# Side-chain replacements in a nanobody designed against an anti-sigma factor antagonist

The site on this anti-sigma factor antagonist posed a problem of mixed chemistry. Its helices placed positively charged arginines beside hydrophobic side chains, with loops exposing backbone polar groups nearby. A binder had to cover the nonpolar surface without leaving charges or hydrogen-bonding groups buried and unpaired. Every structure and binding outcome described here was computed, not measured.

Target sequence: MDEWRLNKETVRMELNVERDGGTVVVGAGERIDGTNAREFQSALEDAIEETDRAVILDLADLTYISSAGLRAILMTARSLRRQDAALAVCSLTDSVREVFEISGFNQIIPVHSSRDDAVNALNG

Starting nanobody sequence: EVQLVESGGGLVQPGGSLRLSCTTSTSLLDIDLFGWYRQAPGKQRELVASILYKPTTNYADSMKGRFTISRDNARNTVFLEMNNLTTEDTAVYYCNALGYEDVDIPVNYWGQGTQVTVSS

This is the structural model for those sequences.
Amino acid sequence: MDEWRLNKETVRMELNVERDGGTVVVGAGERIDGTNAREFQSALEDAIEETDRAVILDLADLTYISSAGLRAILMTARSLRRQDAALAVCSLTDSVREVFEISGFNQIIPVHSSRDDAVNALNG
Amino acid sequence: EVQLVESGGGLVQPGGSLRLSCTTSTSLLDIDLFGWYRQAPGKQRELVASILYKPTTNYADSMKGRFTISRDNARNTVFLEMNNLTTEDTAVYYCNALGYEDVDIPVNYWGQGTQVTVSS
Repeated sequence: MDEWRLNKETVRMELNVERDGGTVVVGAGERIDGTNAREFQSALEDAIEETDRAVILDLADLTYISSAGLRAILMTARSLRRQDAALAVCSLTDSVREVFEISGFNQIIPVHSSRDDAVNALNG
Repeated sequence: EVQLVESGGGLVQPGGSLRLSCTTSTSLLDIDLFGWYRQAPGKQRELVASILYKPTTNYADSMKGRFTISRDNARNTVFLEMNNLTTEDTAVYYCNALGYEDVDIPVNYWGQGTQVTVSS
């Protein structure tokens, strides 16, 4: 086992990124918690370009999110606001939707039932 | 500390229109959500409309189609355009700014309110 490589940069979160002009759709994995929330935020920020104006976070595969994961999304949304862009989420599973609602997070991050709805809302 | 100042209230006849303004002491980009609330005599304060920094808006069901919330980031101002007013819309209207210190610690700022009276 190469502990130096494990400590340096052995874990990278892969996000599914689809871009069409100033719109980018980013898919996340099954779980975001305290062990990977920082990697999630970094990967999300790396996927976003200065010219992007609409970021849709497609969470169809996400079944668990912790407060650290919610904070990562909030910080990304605030950063996008500064570049005259917006973040929305879509396709929440029932369990993640409940977390958004209990925390009040759906008041400040737009939530849509589908990717198309999110795209239309941010562009229309 | 965020300061909010409402204006544009007054007396209007049924069927009339008013435009309320809320000017903030900080950039609108520093706040996570803006809202308009109202409180009629003897009733609880209720949400009228809310708006995020890009065009996402939310309205109470009874206000849909009659009221429009909007924002002008360059002027640090949030608006509420009210059309087809009825006597049931008589209330003090308050501007609200909501921010989060953490995802579970909301911080609310309120204006002093502006009176809207709908009377013939």

Residues are numbered sequentially along each chain, without an antibody numbering scheme. In the starting model, the nanobody's CDR1 loop met target Arg78, Arg81 and Arg82, CDR2 lay near target Ala86 and Pro110, and CDR3 reached target Arg71 and its hydrophobic neighbours. All replacements were in the nanobody, and each design was built from and compared with the current lead, the best design up to that point.

## 1. Ile105His

Ile105His, in CDR3, was predicted to improve binding and entered the current lead. Neither residue made a steady contact with the target, so the contacts did not explain the gain. A more polar side chain may simply have suited this part of the loop.

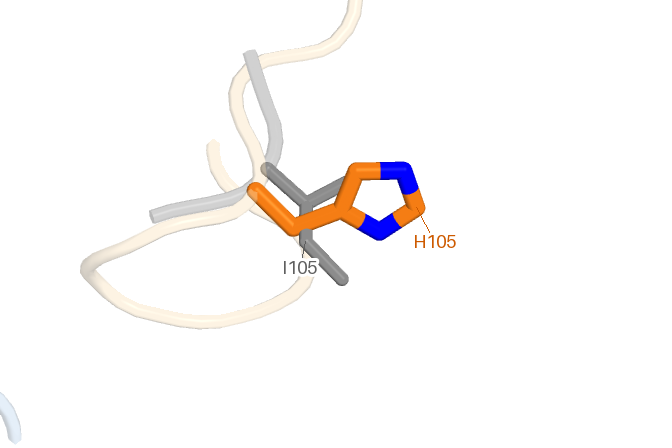
Ile105His, with the old side chain in gray and the new in orange; target residues, blue in these close-ups, are too distant to appear here. Only one of the repeated predictions is pictured each time, with dashes for its possible hydrogen bonds; the description keeps to bonds found in a majority of the models.

## 2. Ile31Leu and Tyr53His

Combining Ile31Leu in CDR1 with Tyr53His in CDR2 improved predicted binding, and both were carried forward. Ile31 had only grazed target Arg81, whereas Leu31 hydrogen-bonded to it through the backbone. His53 retained tyrosine's packing against Arg81 and its hydrogen bond to target Asp84, and added a bond to the Arg81 backbone. Binder Tyr100 also gained packing against target Phe105. Closer polar pairing around Arg81 plausibly helped, although neither replacement could be credited alone.

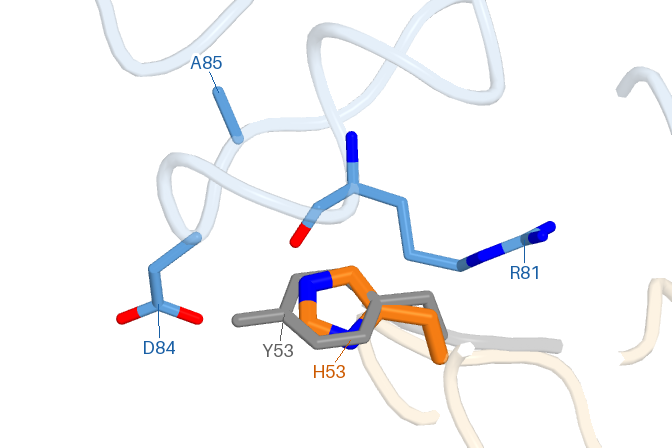
Tyr53His beside target Arg81, Asp84 and Ala85.

## 3. His53Thr and Lys54Ala

The CDR2 pair His53Thr and Lys54Ala was predicted to impair binding and was discarded. Thr53 lost histidine's hydrogen bonds to target Arg81 and Asp84, keeping only a glancing contact with Arg81. Ala54 gave up lysine's packing on target Ala85 and Ala86. Both side chains were probably too short to reach their partners.

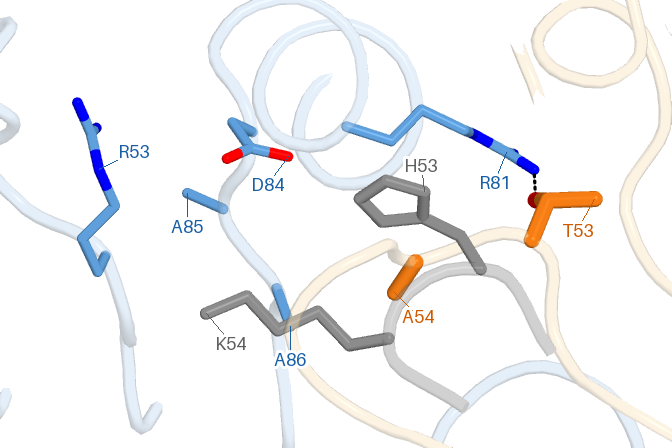
His53Thr and Lys54Ala with target Arg53, Arg81 and Asp84 to Ala86.

## 4. Leu52Ile and His53Tyr

Leu52Ile with His53Tyr, both in CDR2, left predicted binding essentially unchanged, and the current lead stood. Ile52 packed on target Ile108 and Pro110 as leucine had. The restored tyrosine lacked the bond to the target's Arg81 backbone but still packed on Arg81 and hydrogen-bonded to Asp84, while binder Leu29 lost its packing on Arg81. Either polar ring therefore seemed acceptable at position 53.

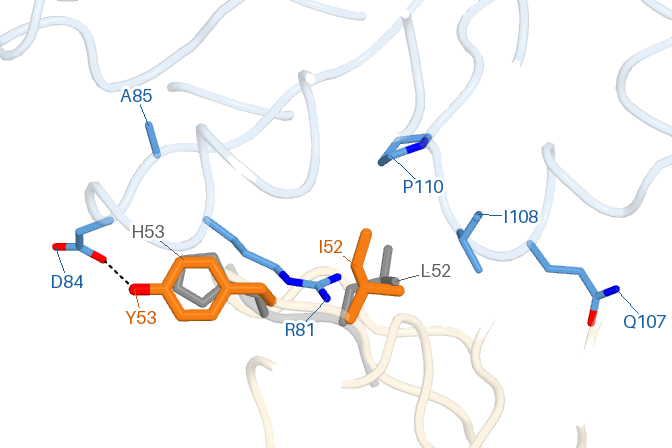
Leu52Ile and His53Tyr near target Arg81, Asp84, Ile108 and Pro110.

## 5. Leu31Arg and Tyr100Phe

Leu31Arg in CDR1 and Tyr100Phe in CDR3 together were predicted to impair binding severely and were not kept. The nanobody shifted, and Arg31 lost leucine's backbone bond to target Arg81. Tyr100 had hydrogen-bonded to target Arg78 and the backbone of Ser103 and Gly104, while packing on Phe105 and Ile108; Phe100 packed only on target Ser67. Losing the hydroxyl, adding positive charge near arginines, or both could have been responsible.

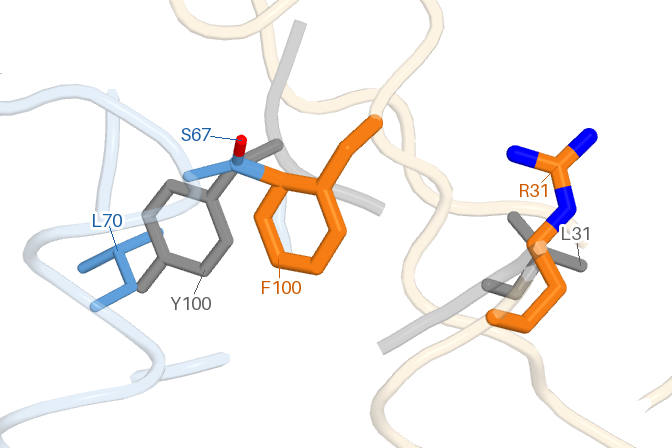
Tyr100Phe and Leu31Arg with target Ser67 and Leu70, the old binder overlaid on the new pose.

## 6. Leu29Tyr and Leu31Tyr

Predicted binding was impaired by the CDR1 replacements Leu29Tyr and Leu31Tyr, so both leucines stayed. The two backbone hydrogen bonds to target Arg81 survived, as did the packing of position 29 against it. The contacts thus offered no explanation, though the bulkier rings may have fitted the loop less well.

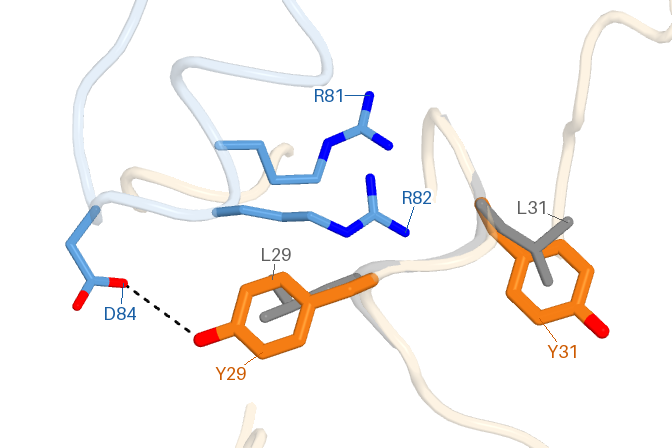
Leu29Tyr and Leu31Tyr beside target Arg81, Arg82 and Asp84.

## 7. Tyr100Leu

On its own, Tyr100Leu in CDR3 was predicted to impair binding greatly, and tyrosine was retained. Leucine kept the backbone bond to target Arg78 and packed on Leu74 and Ile108, but lost the packing on target Phe105 and the bonds to the Ser103 and Gly104 backbone. Binder Leu33 also lost contact with target Ile108. Hydrophobic bulk apparently could not substitute for a ring that also carried a hydroxyl to the target's backbone.

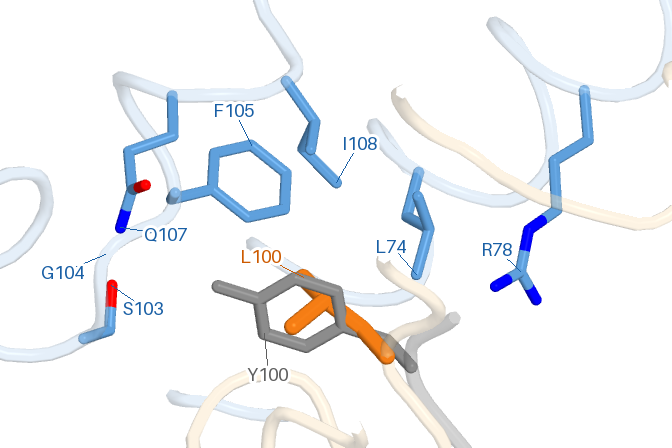
Tyr100Leu among target Leu74, Arg78, Ser103, Gly104, Phe105 and Ile108.

## 8. Asp32Glu and Val103Leu

Asp32Glu in CDR1 with Val103Leu in CDR3 markedly impaired predicted binding and was set aside. Glu32 preserved the salt bridges to target Arg78 and Arg81. Leu103 still touched target Leu70 and Arg71 but exchanged Ser67 and Phe105 for Leu74. Elsewhere, binder Tyr100 lost its bond to target Gly104, and binder Leu33 and Lys54 lost some packing. Each replacement added just one carbon, suggesting little spare room at one or both positions.

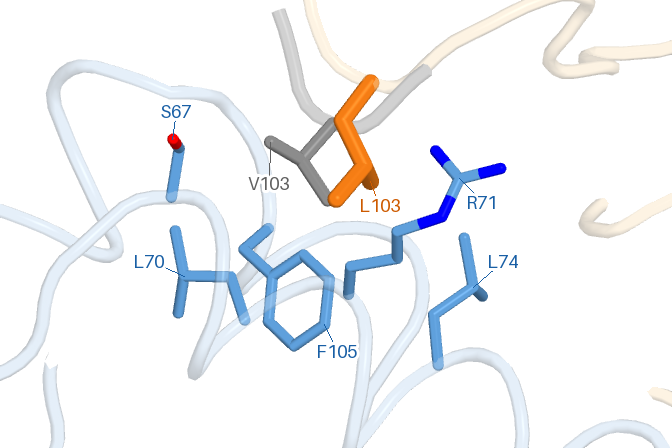
Val103Leu against target Ser67, Leu70, Arg71, Leu74 and Phe105.

## 9. Leu52Ala and Tyr100Pro

Leu52Ala in CDR2 and Tyr100Pro in CDR3 were predicted to impair binding heavily, leaving the current lead in place. Ala52 still touched target Ile108 but no longer reached Pro110. Pro100 kept only the backbone bond to target Arg78. As with Leu100, that bond seemed insufficient without the tyrosine side chain, although the shortened residue 52 may have contributed.

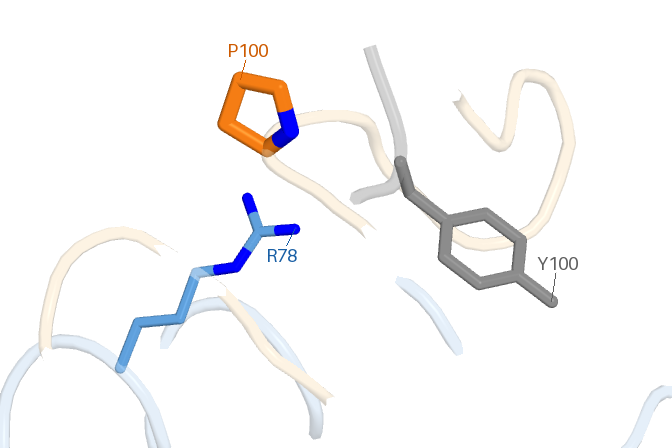
Tyr100Pro beside target Arg78, the old binder overlaid on the new pose.

## 10. Lys54Arg

Lys54Arg, in CDR2, made no appreciable difference to predicted binding and was not adopted. Lysine had packed on target Ala85 and Ala86. Arginine kept Ala86, packed on target Arg53, and hydrogen-bonded to the target backbone at Arg53 and Leu122. These new bonds may merely have replaced bonds to water.

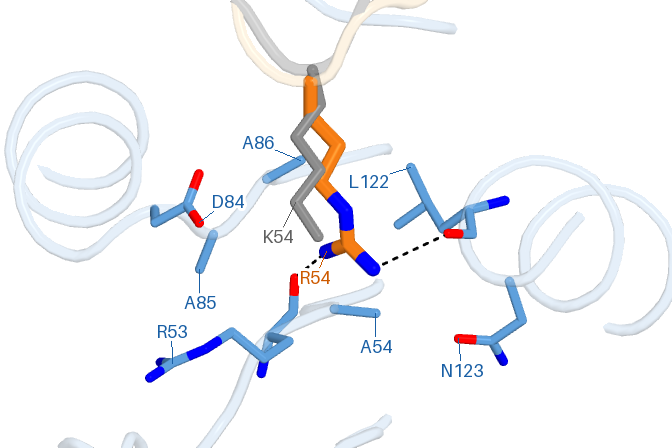
Lys54Arg near target Arg53, Ala85, Ala86 and Leu122.

## 11. Leu31Pro and His53Arg

With Leu31Pro in CDR1 and His53Arg in CDR2, predicted binding was severely impaired, and neither was kept. No reliable arrangement of the complex emerged, so new contacts could not be assigned. Both original residues had hydrogen-bonded to target Arg81. Proline may have distorted CDR1, and the added arginine may have been repelled by Arg81.

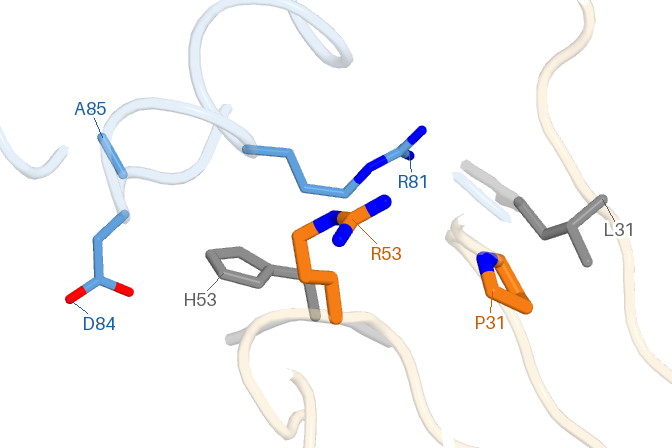
Leu31Pro and His53Arg overlaid on the earlier pose, with target Arg81, Asp84 and Ala85.

## 12. Asp32Tyr and Val103Trp

Asp32Tyr in CDR1 plus Val103Trp in CDR3 was predicted to impair binding drastically and was dropped. The nanobody could not be placed with confidence. Tyrosine removed the charge that had paired with target Arg78 and Arg81, while tryptophan was probably too large for valine's place among target Ser67, Leu70, Arg71 and Phe105.

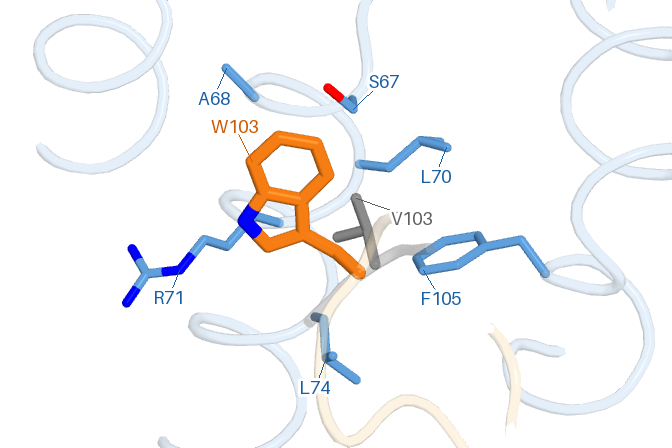
Val103Trp with target Ser67, Leu70, Arg71, Leu74 and Phe105.

## 13. Leu33Val

The single CDR1 replacement Leu33Val sharply impaired predicted binding, so leucine remained. Valine still packed on target Ile108, but binder Tyr100 lost its packing on target Phe105. This small change in contacts only partly explained so large an effect. Leucine may have supported the neighbouring CDR3 in a way that the shorter, β-branched valine could not.

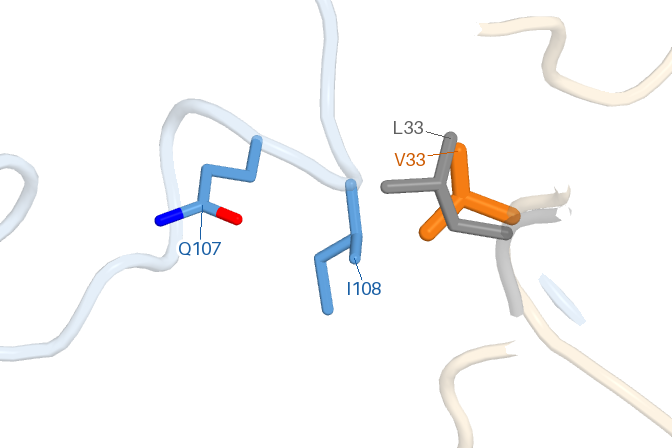
Leu33Val beside target Gln107 and Ile108.

## 14. Leu31Thr and Asp32Lys

Leu31Thr and Asp32Lys, adjacent in CDR1, were predicted to impair binding profoundly and were not carried forward. The modelled placement was too uncertain to define contacts. Lysine reversed the charge that had faced target Arg78 and Arg81, making repulsion a likely cause. Any effect of threonine on the backbone bond from position 31 to Arg81 could not be separated.

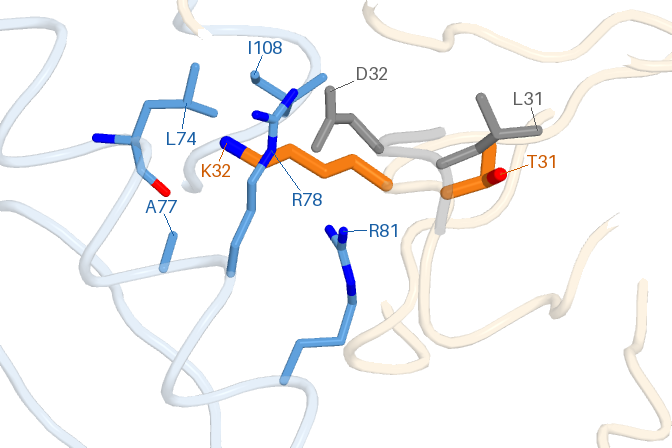
Leu31Thr and Asp32Lys overlaid on the earlier pose, near target Arg78, Arg81 and Ile108.

## 15. Asp32Ala and Tyr100Asn

Predicted binding was greatly impaired by Asp32Ala in CDR1 with Tyr100Asn in CDR3, and the current lead was unchanged. Again, no dependable complex was obtained. Alanine could not form aspartate's salt bridges to target Arg78 and Arg81, and asparagine, though polar, lacked tyrosine's reach and its ring for packing on target Phe105 and Ile108.

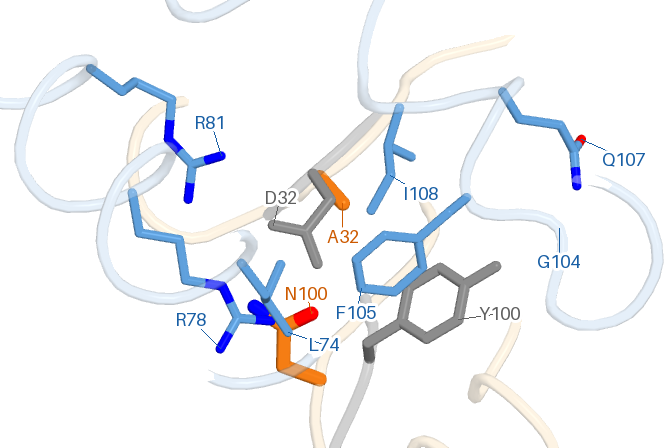
Asp32Ala and Tyr100Asn overlaid on the earlier pose, near target Arg78, Arg81, Phe105 and Ile108.

## 16. Gly99Ile and Asn108His

Gly99Ile and Asn108His, both in CDR3, were predicted to improve binding and joined the current lead. Neither original residue had steadily contacted the target. Ile99 only brushed target Arg78, and His108 made no lasting contact, so the interface said little about the gain. Replacing a flexible glycine may have steadied the loop beside Tyr100, but the two effects were not separated.

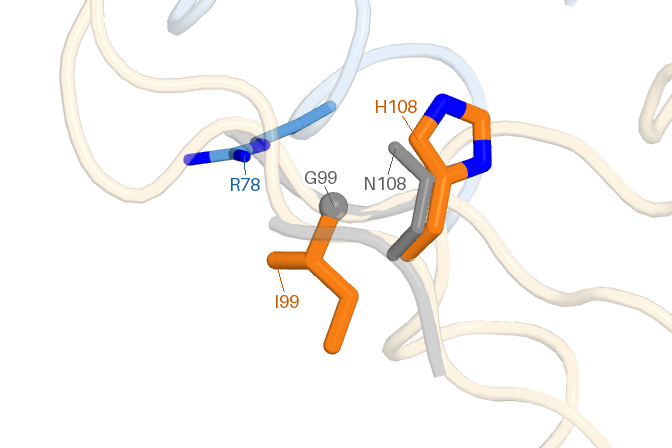
Gly99Ile and Asn108His with target Arg78.

## What the predictions favored at this site

The best design carried Ile31Leu, Tyr53His, Gly99Ile, Ile105His and Asn108His. It was predicted to bind far better than the starting nanobody, with a confidently modelled interface.

Final nanobody sequence: EVQLVESGGGLVQPGGSLRLSCTTSTSLLDLDLFGWYRQAPGKQRELVASILHKPTTNYADSMKGRFTISRDNARNTVFLEMNNLTTEDTAVYYCNALIYEDVDHPVHYWGQGTQVTVSS

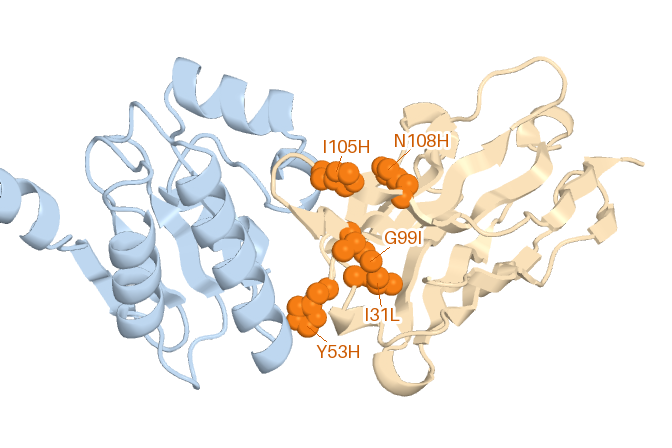
The final complex, with the target in pale blue, the nanobody in pale orange and side chains differing from the start as orange spheres.

The predictions favored a binder that met the target's arginines with carboxylates: Asp32 against Arg78 and Arg81, Asp30 against Arg82, and Asp102 against Arg71, although positions 30 and 102 were never varied. Target Arg81 was further held by the backbone of binder Leu29 and Leu31 and by a polar ring at position 53, either histidine or tyrosine.

The hydrophobic surface called for closely sized side chains. Binder Tyr100 packed on target Phe105 and Ile108 while bonding to the nearby backbone, and compact Val103 sat against target Leu70 and Phe105. Leucine or isoleucine suited binder position 52, over target Ile108 and Pro110, and lysine or arginine suited position 54. Leucine was preferred at binder position 33, perhaps as structural support, since it made no steady target contact in the final model.

The clearest changes to avoid were Tyr100Leu and Leu33Val, each tested alone. Paired replacements also argued, less directly, against any other substitute tried for Tyr100 or Asp32, positive charge near target Arg81, extra bulk at binder positions 29, 31 and 103, and truncated CDR2 side chains. The predicted gains came with those central contacts intact, from changes around target Arg81 and at CDR3 positions with little or no direct contact.